Mutating a nanobody against a polyketide cyclase

Target, polyketide cyclase from Desulfosarcina: MTPFKAERVVRTYTMTVCAPPADVFPLLCPVREYEWIEPWSCDMIFSAGGMAENNAVFKTHFPAQGGQETWIVCRYEKDRAIEFIRLVPDLKVNRLDLSLTAQGGGTVLTWTHTYTGLSEPGNQWIRALTDEAFRSEKAALERMLDHYLKTGTMLKMADLDLETDPYAR

Starting nanobody, numbered sequentially along the chain: QVQLQESGGGLVQAGGSLRLSCAASGYTVRNIINGWYRQAPGKEREFVAAIDPFIFEFYADSVKGRFTISRDNAKNTVYLQMNSLKPEDTAVYYCAAIKDIDDDDAYWGQGTQVTVSS

The two are predicted to dock like this:
Amino acid sequence: MTPFKAERVVRTYTMTVCAPPADVFPLLCPVREYEWIEPWSCDMIFSAGGMAENNAVFKTHFPAQGGQETWIVCRYEKDRAIEFIRLVPDLKVNRLDLSLTAQGGGTVLTWTHTYTGLSEPGNQWIRALTDEAFRSEKAALERMLDHYLKTGTMLKMADLDLETDPYAR
Amino acid sequence: QVQLQESGGGLVQAGGSLRLSCAASGYTVRNIINGWYRQAPGKEREFVAAIDPFIFEFYADSVKGRFTISRDNAKNTVYLQMNSLKPEDTAVYYCAAIKDIDDDDAYWGQGTQVTVSS
């Protein structure tokens, strides 16, 4: 029997949004993400302030993540950084680091995910995570966040004005 | 060349179920947002459901709880499970691949007819 060997992948995405860190940082919160991420849903387990804070714990259930995730806020630096440990037991750990730097009245927001497999199915999930898929998801989040910062409203999929018949043009 | 081929449409009584399939080629469904739209006669094409690469499933309010989007990465195929169908769900259903969300650009299939009789 071959001992289990965990695999690790680090993925990074940098976005620039049209508001200063003090306006952006509060939105990186499980309670506030209901305001700008259309399908967002979470179960707050514990937060003394009822929002993101150091040691806050909440859960999400998104099928594509391979199961229910438990989130622990492991770093909280107001307007500068927030980090989460995201655990799917016996599958994977995803350490999510969000860092903010002020730039010209806006914010450079960097998403760094460190994925570690906890089992061979977890390693397989990580291998399926291509850079293209990662960037596509983050580009959607960037558009949703920037839209909310500009308008104060959520960007919904129904609001996208897609070309409906490319063959007619 | 990107190609999307819908199947699974047909005639069904109200309260029934259908599963639509969208077989994709020329891209990997896991890597982008895939969705379903529908268009009834005399109406504009409207959003039904979408699935992104990792986390999110999106649904129009009119179908929440009744429709489920999914994908099979090994078959490069996207599905729409439609339960508790109503006459107002009657439409041509189109599969869409949203190549670049910033440009509102998508590839479309030819459509499959769903007819729900009362």
């Amino acid at each position: 029997m071959t001992p289990f060997k965990a695999e690790r992948v680090v993925r990074t995405y940098t976005m620039t949004v049209c508001a200063p860190p003090a306006d952006v940082f509060p939105l990186l919160c499980p309670v506030r993400e209901y305001e700008w991420i259309e399908p967002w849903s979470c179960d707050m387990i514990f937060s003394a302030g009822g929002m993101a804070e150091n040691n806050a714990v909440f859960k999400t259930h998104f099928p594509a993540q391979g199961g229910q995730e438990t989130w622990i806020v492991c770093r909280y630096e107001k307007d500068r950084a927030i980090e989460f440990i995201r655990l799917v037991p016996d599958l994977k750990v995803n350490r999510l680091d969000l860092s903010l730097t002020a730039q010209g009245g806006g914010t450079v927001l960097t998403w760094t995910h460190t994925y570690t497999g906890l089992s061979e199915p977890g390693n397989q999930w990580i291998r399926a995570l291509t850079d293209e898929a990662f960037r596509s998801e983050k580009a959607a989040l960037e558009r949703m966040l920037d839209h909310y910062l500009k308008t104060g409203t959520m960007l919904k999929m129904a609001d996208l004005d897609l070309e409906t018949d490319p063959y007619a043009r | 060349q990107v190609q999307l081929q819908e199947s699974g449409g047909g005639l069904v009584q109200a309260g029934g179920s259908l599963r639509l399939s969208c077989a994709a080629s020329g891209y990997t469904v896991r890597n982008i947002i895939n969705g379903w739209y529908r268009q009834a006669p005399g109406k504009e094409r409207e959003f039904v459901a979408a699935i992104d690469p990792f986390i999110f499933e999106f649904y129009a309010d009119s179908v929440k709880g009744r429709f489920t989007i999914s994908r099979d990465n090994a078959k490069n195929t996207v599905y729409l499970q439609m339960n508790s169908l109503k006459p107002e769900d009657t439409a041509v259903y189109y599969c869409a691949a949203i190549k670049d969300i910033d440009d509102d650009d998508a590839y479309w299939g030819q459509g499959t007819q769903v007819t729900v009789s009362s």

All structures and binding outcomes here are computed predictions, untested by experiment.

1. Problem: Would p.Asn31Asp with p.Asp105Lys be worth keeping in the starting binder? Solution: Yes, predicted binding improves, and this becomes the running best. In CDR1, Asp31 retains a hydrogen bond to target Thr130 but trades the one to Glu132 for a close approach of like charges. CDR3 position 105 only grazes the target before and after. These contacts do not explain the gain.

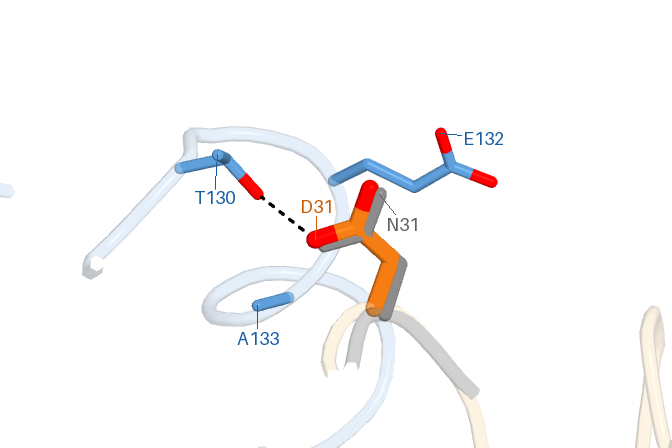
p.Asn31Asp, with the old side chain gray, the new one orange, and target Thr130, Glu132 and Ala133 blue. Throughout, dashed lines are the polar contacts of just the one model drawn; the text counts only contacts that most of the models share.

2. Problem: What happens to binding if we add p.Arg30Gln, p.Asp52Trp, p.Phe54Leu and p.Phe58Tyr? Solution: It is predicted to improve, and all four carry forward. In CDR2, Asp52 sits near the like-charged target Glu137, whereas Trp52 rests against Glu137, Ala140, Leu141, Met144 and Met157. Binder Leu54 exchanges target Trp125 for Phe134, binder Gln30 hydrogen-bonds to the target's Ala128 backbone, and position 58 keeps its partners. Replacing repulsion with hydrophobic contact plausibly helps, but no mutation is isolated.

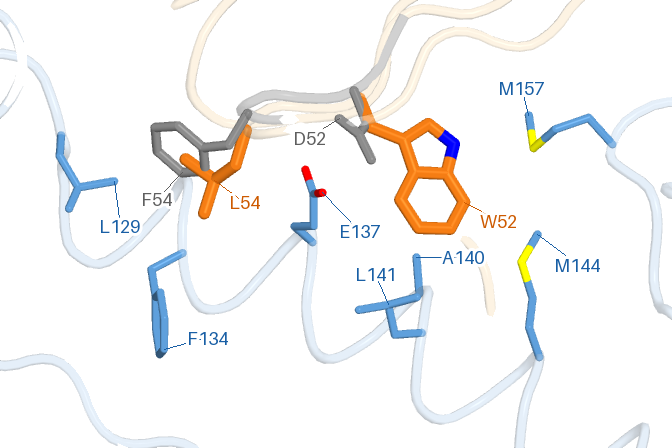
p.Phe54Leu and p.Asp52Trp with target Leu129, Phe134, Glu137, Ala140, Leu141, Met144 and Met157.

3. Problem: How would you rate p.Ala50Glu with p.Tyr107Phe? Solution: Most likely harmful to predicted binding, so the running best stands. Binder Glu50 presses against target Met157, which alanine only skims, while position 107 loses its faint contact with target Tyr167. A charge beside a nonpolar side chain may be costly, though either mutation could be responsible.

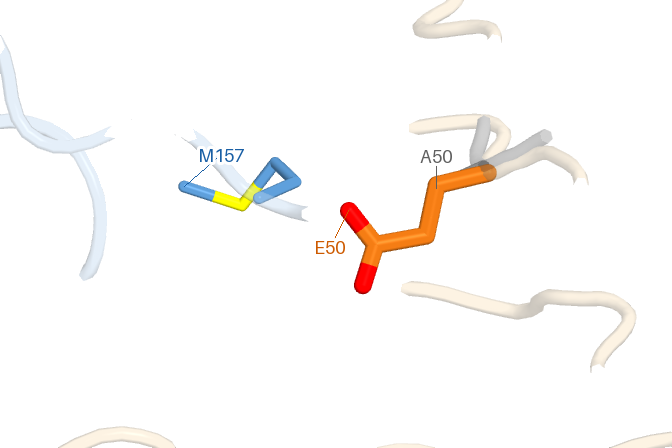
p.Ala50Glu with target Met157.

4. Problem: Should we expect p.Tyr58Gly with p.Asp104Glu to leave binding intact, or change it? Solution: Change it for the worse, by prediction, and both are dropped. Binder Gly58 gives up the ring's contacts with target Glu38, Pro39 and Met157. Binder Glu104 preserves the salt bridge to target Arg143, so the missing ring is the likelier cause.

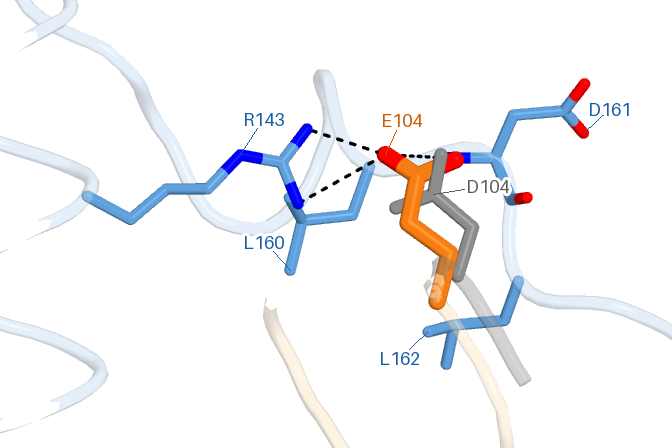
p.Asp104Glu with target Arg143, Leu160, Asp161 and Leu162.

5. Problem: If p.Lys99Pro and p.Asp102Gly were adopted, would they be worth keeping? Solution: Not especially; predicted binding barely changes, and neither is kept. Both CDR3 positions have little target contact before or after. The salt bridge from binder Asp104 to target Arg143 disappears, suggesting that it is dispensable.

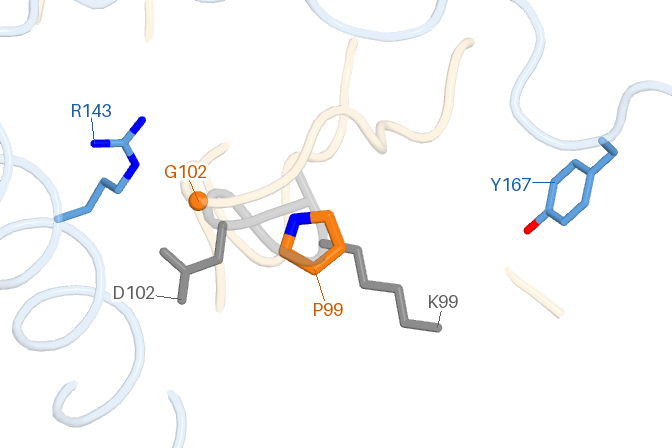
p.Asp102Gly and p.Lys99Pro with target Arg143 and Tyr167.

6. Problem: What happens if we go with p.Glu57Ile and p.Asp104Arg? Solution: Modelled binding is roughly unchanged, and the running best stays. Binder position 57 remains peripheral. Arg104 loses the salt bridge to target Arg143 and the contact with Leu162, but keeps its backbone hydrogen bond to Glu163. Binder Asp102 now pairs with target Arg143, which may compensate.

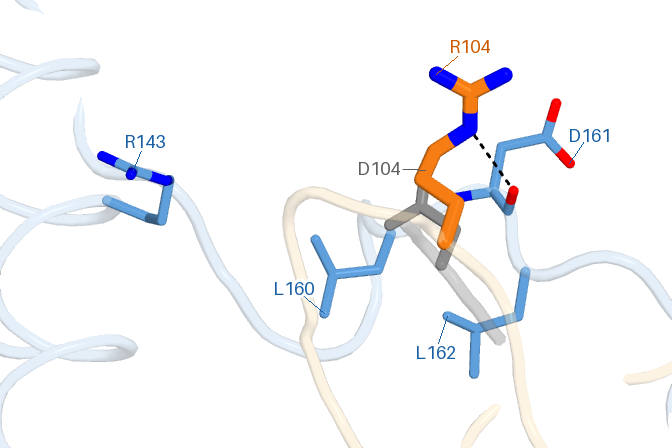
p.Asp104Arg with target Arg143, Leu160, Asp161 and Leu162.

7. Problem: How do p.Leu54Ile and p.Ile101Glu rate together? Solution: Harmful, the prediction suggests, so neither carries forward. Binder Ile54 keeps leucine's partners and adds target Trp125. In CDR3, Glu101 loses isoleucine's nonpolar contacts with target Ala140 and Leu160, and binder Trp52 parts from target Met157. Those losses may matter, though a poorer fit at position 54 cannot be excluded.

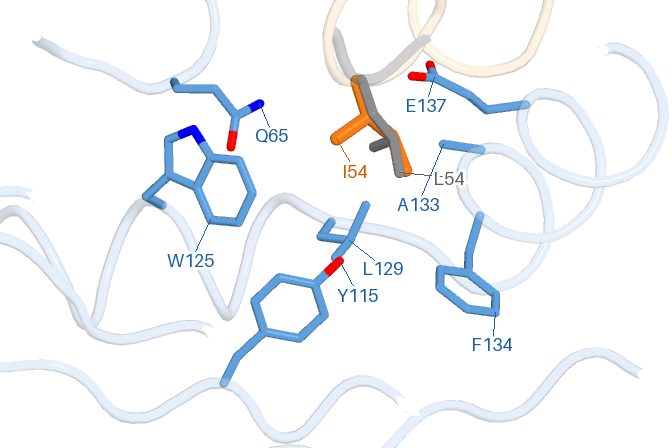
p.Leu54Ile with target Gln65, Trp125, Leu129, Ala133, Phe134 and Glu137.

8. Problem: Should p.Ile33Leu, p.Phe56Tyr, p.Tyr59Asn and p.Lys99Arg leave binding intact, or change it? Solution: Predicted binding becomes far worse, and the set is discarded. Binder Phe56 nestles against target Ile37, Pro39, Phe62 and Leu141, while Tyr56 retains only Pro39, so a hydroxyl may suit this hydrophobic patch poorly. Binder position 59 also loses a marginal contact. Binder Leu33 gains contact with target Met157, and binder Arg99 a salt bridge to target Glu132, without rescuing the design. No single mutation can be blamed.

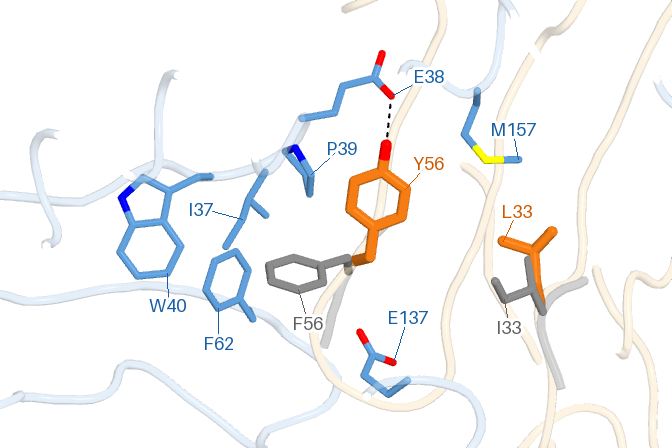
p.Phe56Tyr and p.Ile33Leu with target Ile37, Pro39, Trp40, Phe62 and Met157.

9. Problem: Would p.Ile101Glu with p.Tyr107Met be worth adopting? Solution: No, computed binding declines sharply, and the running best is retained. Neither new residue holds the target steadily. Binder position 101 loses target Ala140 and Leu160 along with its backbone hydrogen bond to Arg143. Binder Trp52, Pro53 and Phe56 also shed contacts, suggesting that the disturbance spreads to CDR2.

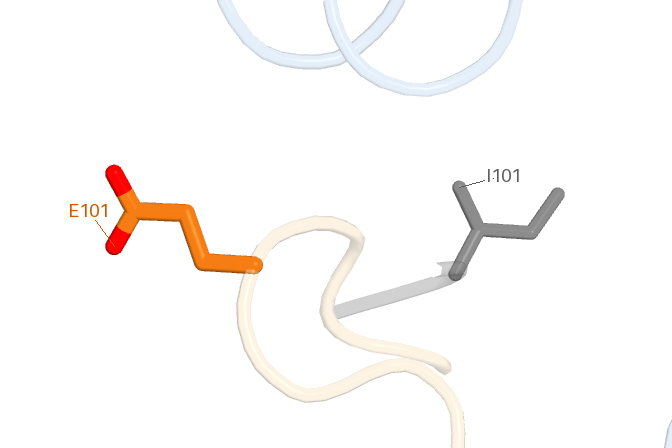
p.Ile101Glu, with the old binder laid onto the new pose and no target residue near enough to draw.

10. Problem: What happens to binding with p.Tyr58Phe and p.Ile101Glu? Solution: Very little, according to the prediction, and the pair is not kept. Binder Phe58 still meets target Glu38, Pro39 and Met157, so the hydroxyl seems unnecessary. Binder Glu101 again loses isoleucine's contacts and merely brushes target Arg135. Its cost evidently depends on the accompanying mutation, or is offset here.

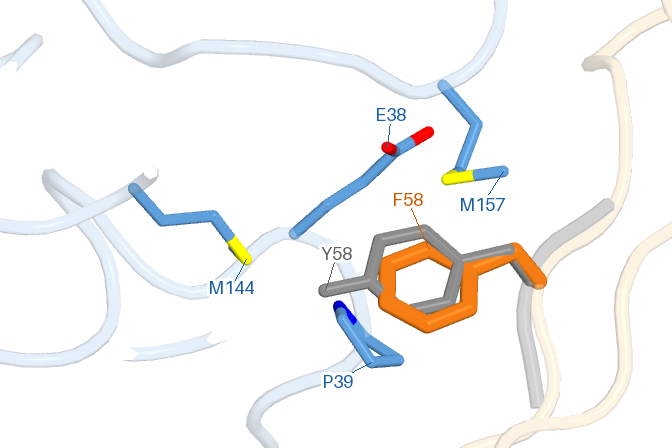
p.Tyr58Phe with target Glu38, Pro39, Met144 and Met157.

11. Problem: How would you rate p.Asp31Asn with p.Leu54Trp? Solution: Most likely very harmful to predicted binding, and both are rejected. Binder Asn31 keeps the hydrogen bond to target Thr130 and removes the like-charge pairing with Glu132. Binder Trp54 adds target Tyr115 and Trp125 to leucine's partners. These contacts hardly explain the decline, although binder Pro53 loses target Glu137, perhaps because the bulky ring displaces the loop.

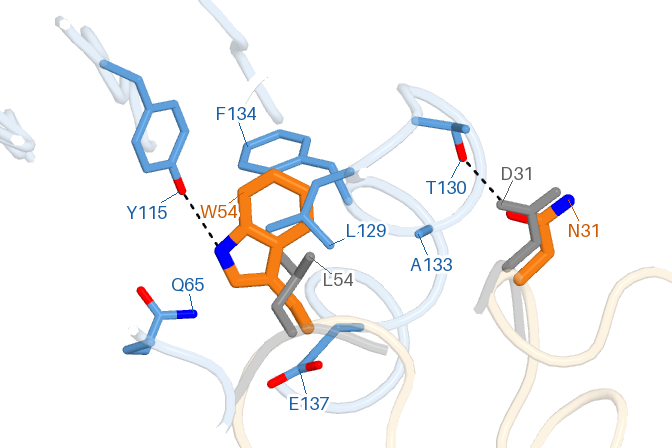
p.Leu54Trp and p.Asp31Asn with target Tyr115, Leu129, Thr130, Phe134 and Glu137.

12. Problem: Should we expect p.Ile55Thr with p.Tyr58Phe to preserve binding, or change it? Solution: Predicted binding changes for the better, giving a new running best. Like isoleucine, binder Thr55 lies against target Phe62 and Gln65, but its hydroxyl adds hydrogen bonds to Gln65 and Glu137. Binder Phe58 picks up target Met144. A small polar side chain appears well matched to the polar neighbours of position 55, though both mutations may contribute.

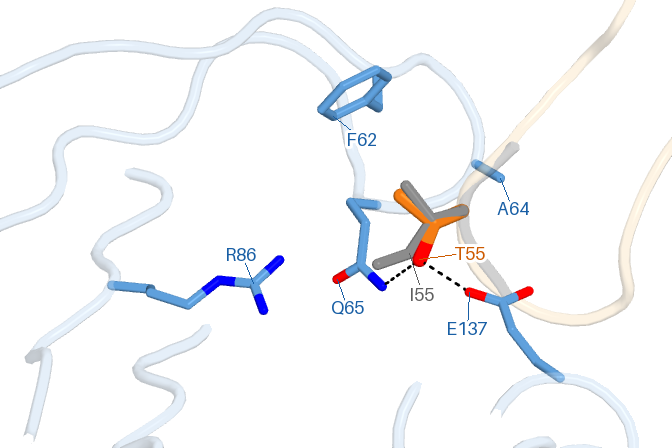
p.Ile55Thr with target Phe62, Gln65 and Glu137.

13. Problem: If p.Pro53Ile and p.Leu54Arg were adopted, would they be worth keeping? Solution: No, modelled binding falls steeply, so the running best stands. Binder Ile53 keeps proline's partners. Binder Arg54 stops packing against target Phe134 and Glu137 and reaches Trp125 and Ala128, while binder Asp31 loses its contacts. A charge in a largely hydrophobic site, the loss of proline's rigidity, or both could be responsible.

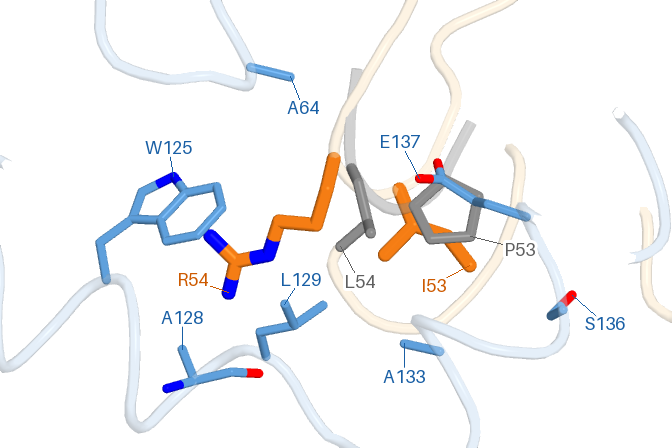
p.Leu54Arg and p.Pro53Ile with target Trp125, Ala128, Leu129, Ala133 and Glu137.

14. Problem: What happens if we go with p.Ile32Val, p.Thr55Tyr, p.Phe58Trp and p.Asp104Lys? Solution: Predicted binding gets much weaker, and none is kept. Binder Tyr55 reaches target Arg86 but forfeits threonine's side-chain hydrogen bonds to Gln65 and Glu137. Binder Lys104 loses target Arg143 and Leu162, position 58 keeps its partners, and position 32 stays peripheral. Since round 6 tolerates a positive charge at 104, bulk at 55 is a reasonable but unproven suspect.

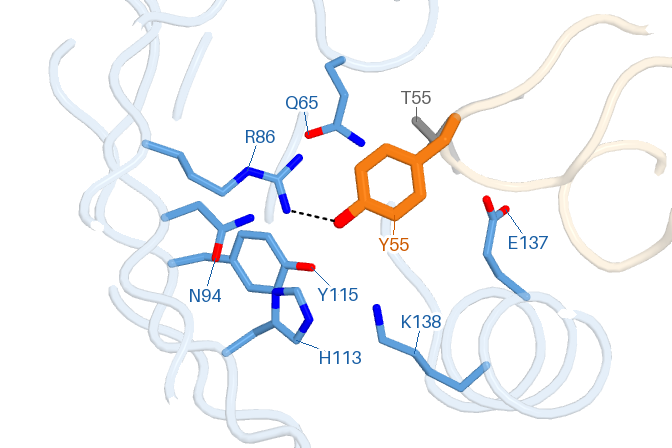
p.Thr55Tyr with target Gln65, Arg86 and Glu137.

15. Problem: How do p.Ala50Gln and p.Asp104Glu rate together? Solution: Most likely neutral for predicted binding, and neither is adopted. Binder Glu104 preserves aspartate's interactions and adds target Leu160. Binder Gln50 settles against target Met157 as binder Trp52 leaves it, possibly an even trade. The tolerance of Glu104 also supports attributing the decline in round 4 to Gly58.

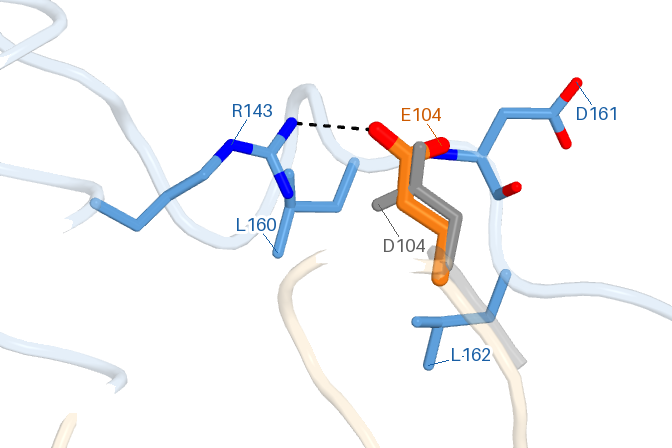
p.Asp104Glu with target Arg143, Leu160, Asp161 and Leu162.

The best design overall comes from round 12, with a confidently modelled interface and far better predicted binding than the start. It carries p.Arg30Gln, p.Asn31Asp, p.Asp52Trp, p.Phe54Leu, p.Ile55Thr and p.Asp105Lys, and position 58 is back to phenylalanine.

Final sequence: QVQLQESGGGLVQAGGSLRLSCAASGYTVQDIINGWYRQAPGKEREFVAAIWPLTFEFYADSVKGRFTISRDNAKNTVYLQMNSLKPEDTAVYYCAAIKDIDDDKAYWGQGTQVTVSS

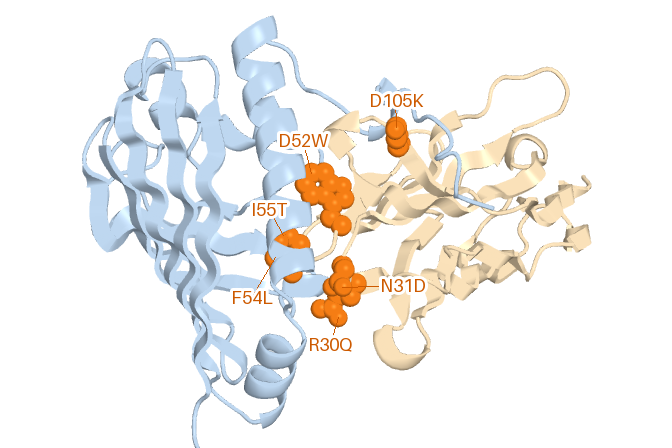
The final complex, with the target pale blue, the binder pale orange and side chains that differ from the start as orange spheres.

The predictions favor an interface centred on the binder's CDR2, although each preference is inferred from combined mutations. They favor tryptophan at 52 against the target's helical Ala140, Leu141 and Met144, proline at 53, and a medium-sized hydrophobe, leucine, at 54 beside target Leu129 and Phe134. Position 55 suits a small hydroxyl side chain that bonds to target Gln65 and Glu137, while phenylalanines at 56 and 58 cover the patch around target Pro39.

Binder Ile101 adds nonpolar contact, and binder Tyr37, Ile98 and Trp108 gather around target Leu162. The salt bridge from position 104 appears optional. The predictions disfavor combinations that put tryptophan or arginine at 54, tyrosine at 55 or 56, glycine at 58, or glutamate at 50 and, less consistently, at 101.